Q: The target is a DUF3303 domain-containing protein from the TACK group, possibly just one domain of it, and the design is a 90-residue minibinder.

Target: MTFGFIIFYKVKRMTPEEAQKAREEWSKFRRMTAREELAEEPGGGGVRMVGEYSHCWGMPYSGFLVVESEDLKSFHEWWHKFRELTRWYVDEVHTVISQKVEHV

Starting design: MKKLMSPEELIDYIFKEGFEIIKEQKNEEEVDDAIELLAQLLQNFGIDSEEYEEILLEYEFSGKDEEDEEEYLKILKEIAKKSYKKRKNN

Backbone model:
Amino acid sequence: MTFGFIIFYKVKRMTPEEAQKAREEWSKFRRMTAREELAEEPGGGGVRMVGEYSHCWGMPYSGFLVVESEDLKSFHEWWHKFRELTRWYVDEVHTVISQKVEHV
Amino acid sequence: MKKLMSPEELIDYIFKEGFEIIKEQKNEEEVDDAIELLAQLLQNFGIDSEEYEEILLEYEFSGKDEEDEEEYLKILKEIAKKSYKKRKNN
């Protein structure tokens, strides 16, 4: 079973300096996450970033992420790192759990 | 096509896996993060996080004993099924 997670996020109002710092930290996180996917890390090998999307027009969110995982435990390990990194500038997170439909 | 979980099966899965996740956390911050995630996922089914946050934290204080886990799971599942049924009828 592959779960899909859609993580909507709202960033706080930031100065240009804060925004640049946030972007740099996020880029580092994305690079580390990509390496973990390729390295087949224990307990984390089932988490994959499917997409990153900016601007939820007509909604209160800044953007959203799409992540896939084979189980909730692996997703939580990724989610914990994500929140630890972003809590200082992400004011709100809303996470949707879905099940991937696969057609062969 | 693989068989999907029903909403009730998914709710049960989230609670079951959530308790396993909470057992593995090593400090209050990690427990709070786990509870935050679980509450967000249950919200997908119309289950208000305020109904469960205190109960999940109370489980943490119980020492995570197997007997206490079954009791908390029973209570949480009953609340979740009532909330889901209420939302489904709207």

How does the binder sit?

A: All structures and outcomes here are computed predictions, not measurements. The binder's first helix lays L10, Y13, I14 and I21 across target F3, L72, H76 and I97. Its second sets L37 against target F75, H76, W79 and T95, and L41 against F5, L72, T95 and I97. Binder Q40 and N44 hydrogen-bond to a target strand's backbone, while E24 and D33 form salt bridges with target K73 and R87.

Q: What comes of mutating M to N at position 5, L to F at 37, L to Y at 41 and Q to Y at 43?

A: The variant is predicted to impair binding greatly. Both rings replacing leucines still touch the target, but binder D33 loses its hydrogen bond to target H80, and binder A34 and E36 lose their packing. The extra bulk may displace the second helix.

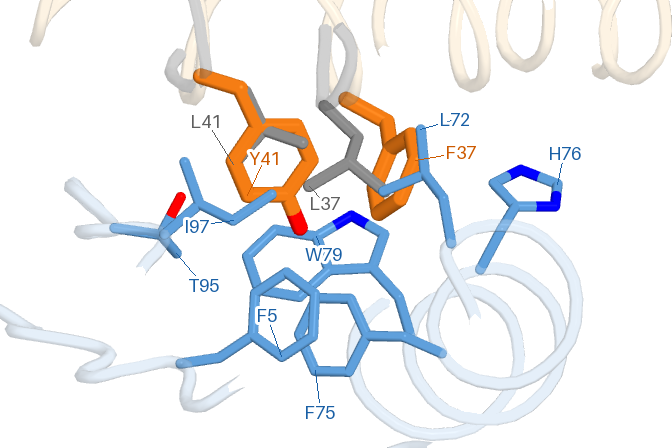
L to Y at 41 and L to F at 37 near target F5, L72 and W79, with old side chains gray, new ones orange and target residues blue. The close-ups each come from a single predicted structure, whose polar contacts are dashed; the text counts only contacts that most of the models share.

Q: And L to I at position 10 with L to N at 41?

A: The calculation strongly disfavors them. Binder N41 keeps only I97 of leucine's target partners, and binder I10 shifts from target I97 to Q99. A polar amide probably suits this oily patch poorly.

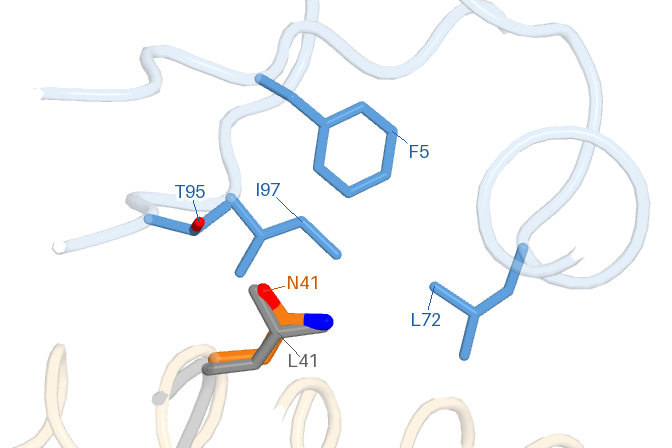
L to N at 41, near target F5, L72, T95 and I97.

Q: What about A to V at position 34, E to N at 36, L to H at 37 and L to M at 41?

A: This is inferior by the score. Binder M41 retains leucine's partners. Binder H37 hydrogen-bonds to target W79 and T95 but leaves H76, and binder N36 lets go of W79. The new bonds may not repay the lost packing.

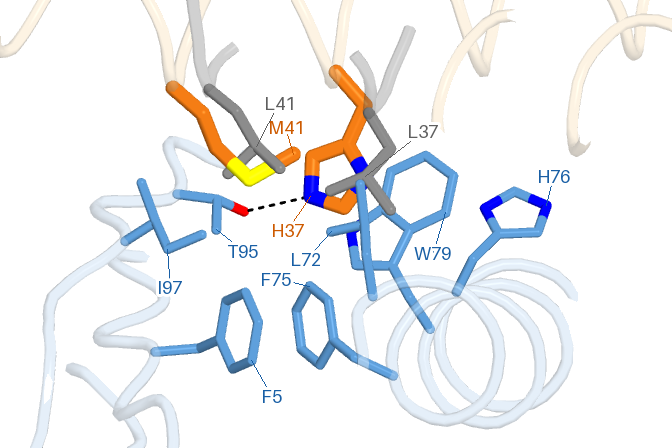
L to H at 37 and L to M at 41, near target F75, W79 and I97.

Q: Suppose L goes to F at position 10, E to K at 29, E to H at 30 and L to I at 37?

A: That is predicted to be very damaging, despite binder K29 pairing with target E84 and binder H30 bonding to H80. Binder I37 misses target H76, perhaps because isoleucine branches nearer the backbone, though its effect is not isolated.

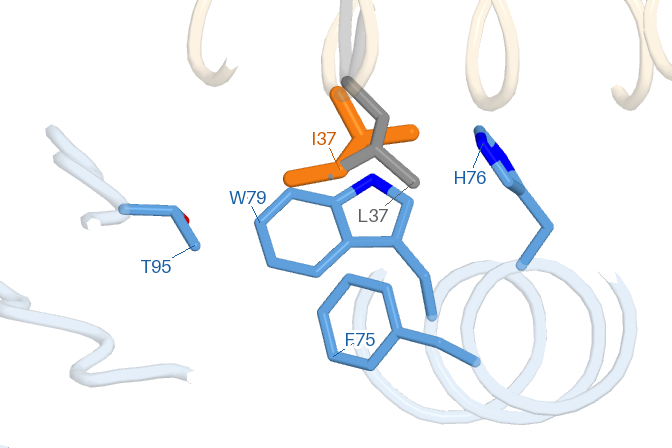
L to I at 37, near target F75, H76, W79 and T95.

Q: How do A to I at position 34 and L to H at 41 fare?

A: They are predicted to be highly deleterious, and no reliable bound arrangement emerges. Isoleucine might crowd target H76, and histidine brings polarity to a hydrophobic spot.

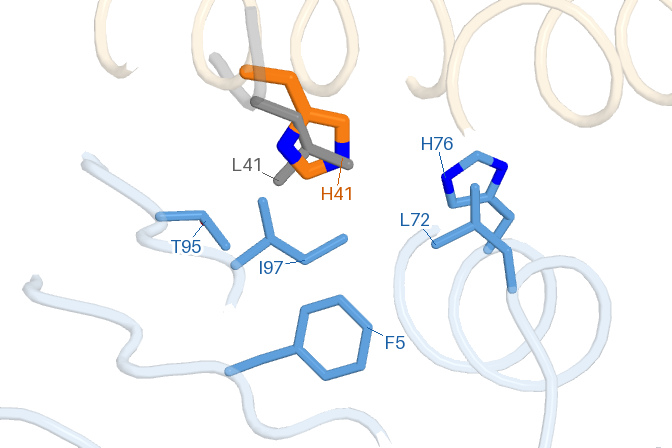
L to H at 41, near target F5, L72 and I97.

Q: What of E to D at positions 17 and 30, A to G at 34 and L to Y at 41?

A: The variant is far inferior by the score, with a placement too uncertain to read contacts from. Glycine and aspartate tend to weaken helices, and tyrosine may be too bulky.

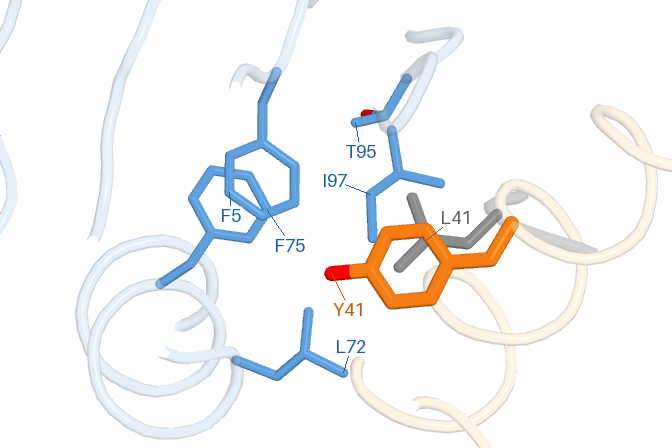
L to Y at 41, near target F5, L72, F75 and I97.

Q: And L to K at position 10, I to A at 21, Q to M at 25 and L to I at 41?

A: Predicted binding is severely impaired. Binder K10 leaves target I97, binder A21 leaves L72, K73 and H76, and binder I41 touches only I97. Binder M25 reaches target H76, apparently too little to replace that hydrophobic cover.

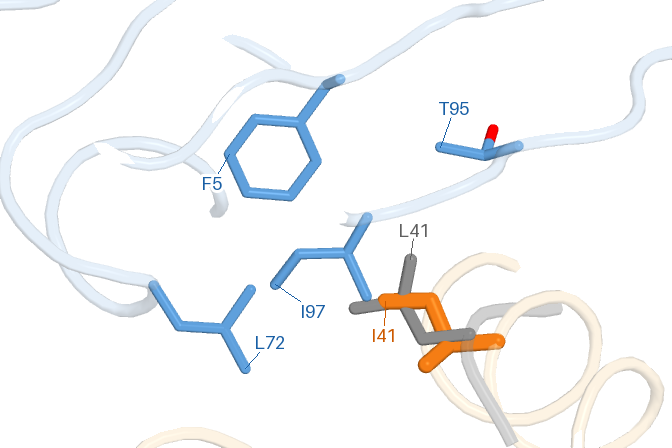
L to I at 41, near target F5, L72, T95 and I97.

Q: What happens with L to E at position 4 and L to F at 10?

A: The pair is predicted to be neutral and is not kept. Binder F10 spreads from target I97 onto F3, S98 and Q99, while binder E4 only grazes Q99. The effects may cancel, or both may be small.

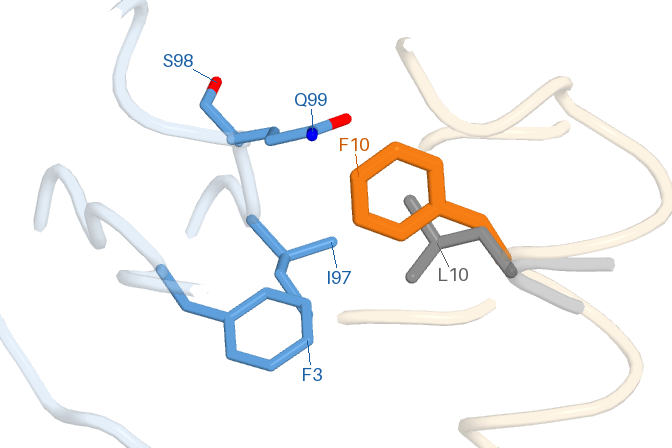
L to F at 10, near target F3, I97 and Q99.

Q: How about E to K at position 24 and L to D at 37?

A: The calculation disfavors this variant. Reversing the charge at binder position 24 breaks the salt bridge with target K73. Binder D37 touches only target W79, and a short, charged side chain probably fits badly among aromatic rings.

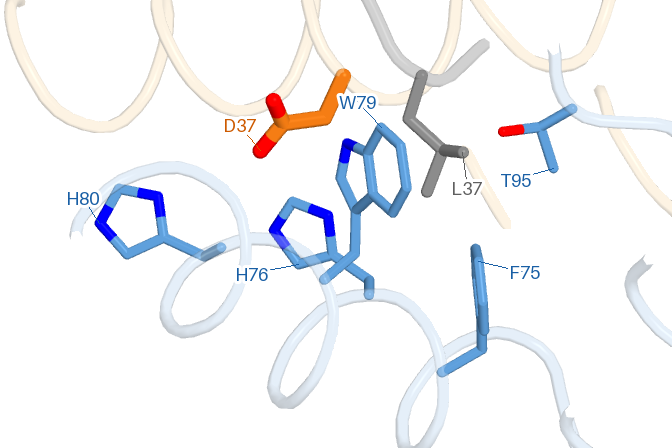
L to D at 37, near target F75, H76 and W79.

Q: And Y to F at position 13, E to M at 17, E to S at 30 and E to L at 36?

A: These are predicted to be deleterious. Lacking the hydroxyl, binder F13 loses the hydrogen bond to target L72's backbone, along with its packing there. That plausibly outweighs binder M17's added contact with target K73.

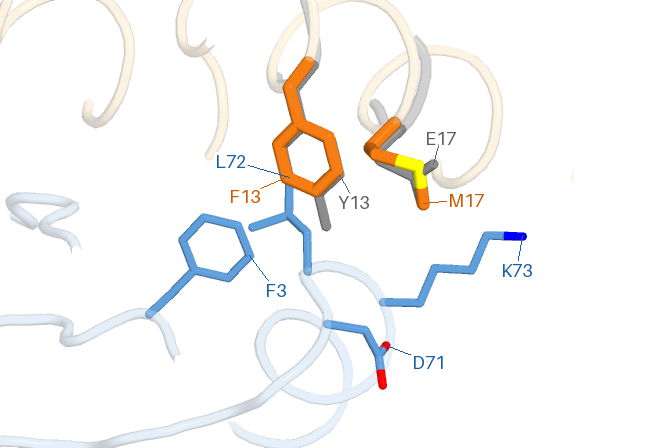
Y to F at 13 and E to M at 17, near target F3, L72 and K73.

Q: What do D to T at position 65 and E to L at 70 do?

A: They are predicted to improve binding, giving the best design so far. Neither the loop position 65 nor position 70 in the fourth helix steadily touches the target. Binder Q40 and L41 even shed some packing, so contacts do not explain the gain.

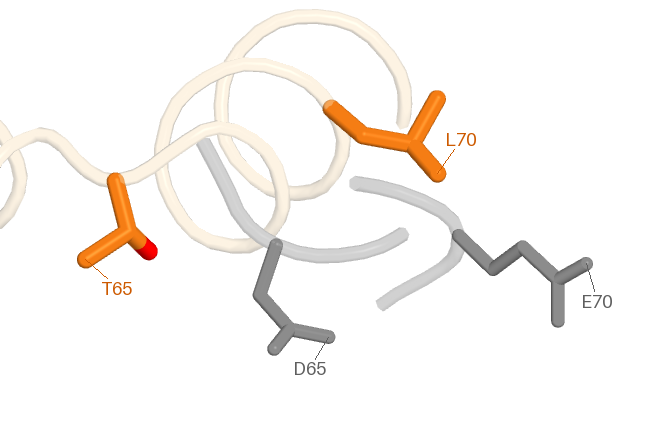
D to T at 65 and E to L at 70, with the old binder laid onto the new pose and no target residue nearby.

Q: On that design, what about E to R at positions 29 and 53, I to K at 75 and K to R at 85?

A: The variant is superior by the score and becomes the best design so far. Binder R29 lies near target R87, a normally repulsive pairing, and the others make no steady contact. The binder's reduced negative charge might matter, but the interface offers no explanation.

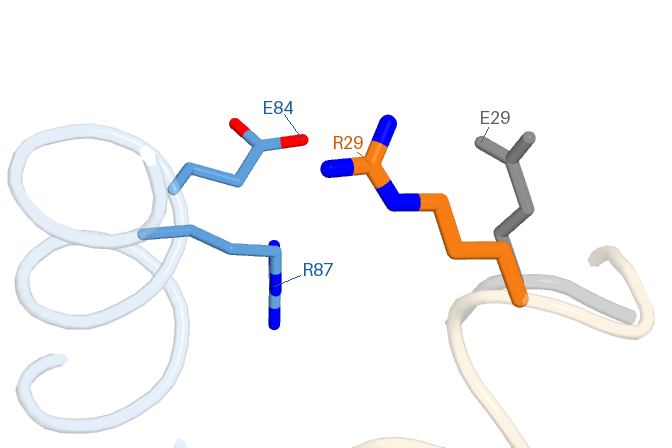
E to R at 29, near target E84 and R87.

Q: From there, E to A at position 17 and N to T at 27?

A: They are predicted to be tolerated, without a gain, and are not adopted. Binder A17 still touches target L72, suggesting the carboxylate is dispensable. Position 27 stays off the interface.

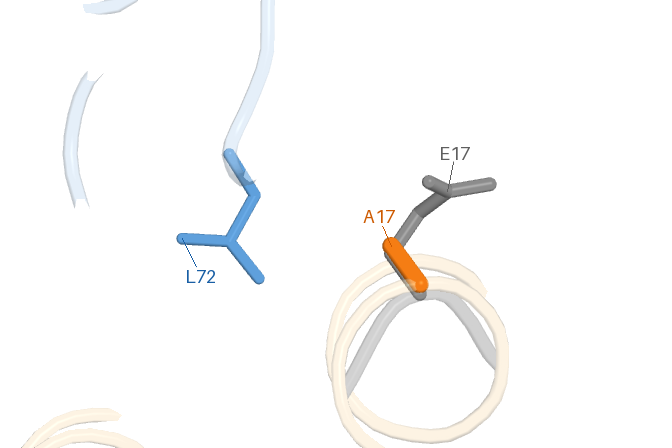
E to A at 17, near target L72.

Q: And K to R at position 2, I to V at 21, E to R at 24 and R to M at 29?

A: This set is predicted to be damaging. Binder positions 2 and 24 lose salt bridges with target E102 and K73, and the shorter binder V21 no longer reaches target L72. Any of these losses could contribute.

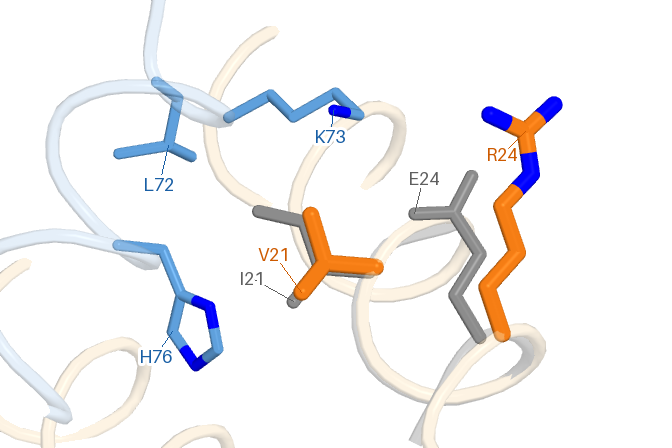
I to V at 21 and E to R at 24, near target L72, K73 and H76.

Q: What follows from L to E at position 4 with Q to H at 40?

A: The calculation disfavors the pair. Binder H40 loses glutamine's hydrogen bonds to target V93 and T95, and binder N44 loses its bond to I97's backbone. Since the position 4 mutation appeared in a neutral variant, histidine is the likelier cause.

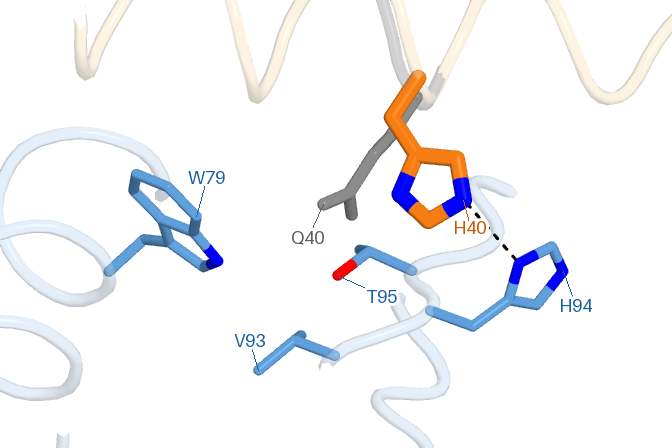
Q to H at 40, near target V93, H94 and T95.

Q: How about F to L at position 19 and E to K at 71?

A: The predicted effect is neutral, so neither is kept. Both positions lack steady target contact before and after.

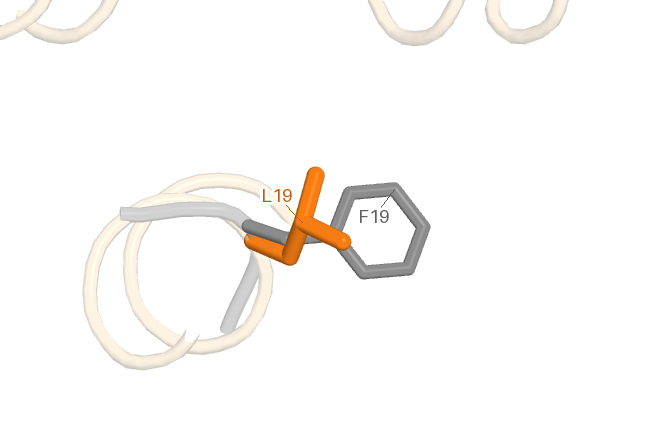
F to L at 19, with no target residue nearby.

Q: And M to F at position 5, I to Y at 14, D to G at 33 and L to F at 38?

A: The variant is heavily disfavored by the calculation, which finds no dependable way to seat it. Glycine removes the side chain that bound target H80 and R87, and the new rings may crowd the interface.

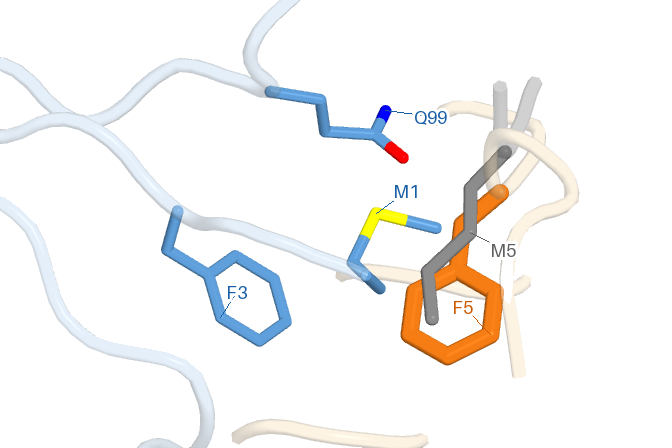
M to F at 5, near target M1, F3 and Q99.

Q: Which design is best overall?

A: The one carrying T65, L70, R29, R53, K75 and R85. It is far superior to the start by the score, with a confidently predicted, largely unchanged interface.

Final design: MKKLMSPEELIDYIFKEGFEIIKEQKNEREVDDAIELLAQLLQNFGIDSEEYREILLEYEFSGKTEEDELEYLKKLKEIAKKSYRKRKNN

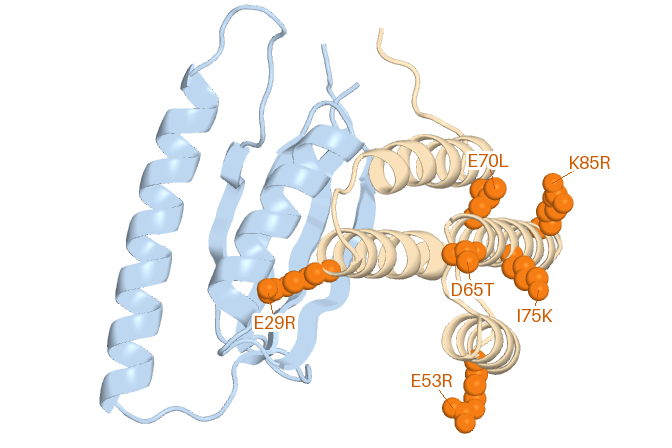
The final complex, with the target pale blue, the binder pale orange and side chains differing from the start as orange spheres.

Q: What does this target want from a binder?

A: The predictions favor leucine at binder positions 37 and 41, against target F75, W79, T95 and I97, and hydrophobic side chains at 10, 14 and 21. They favor Y13, Q40 and N44 for hydrogen bonds to the target backbone, and acids at 24 and 33 facing target K73 and R87. The gains come from mutations mostly outside this interface. Variants that put polar, aromatic or beta-branched residues at 37 or 41, reverse the charge at 24, or add glycine to the second helix are all disfavored, though each carries other mutations, so individual blame remains an inference.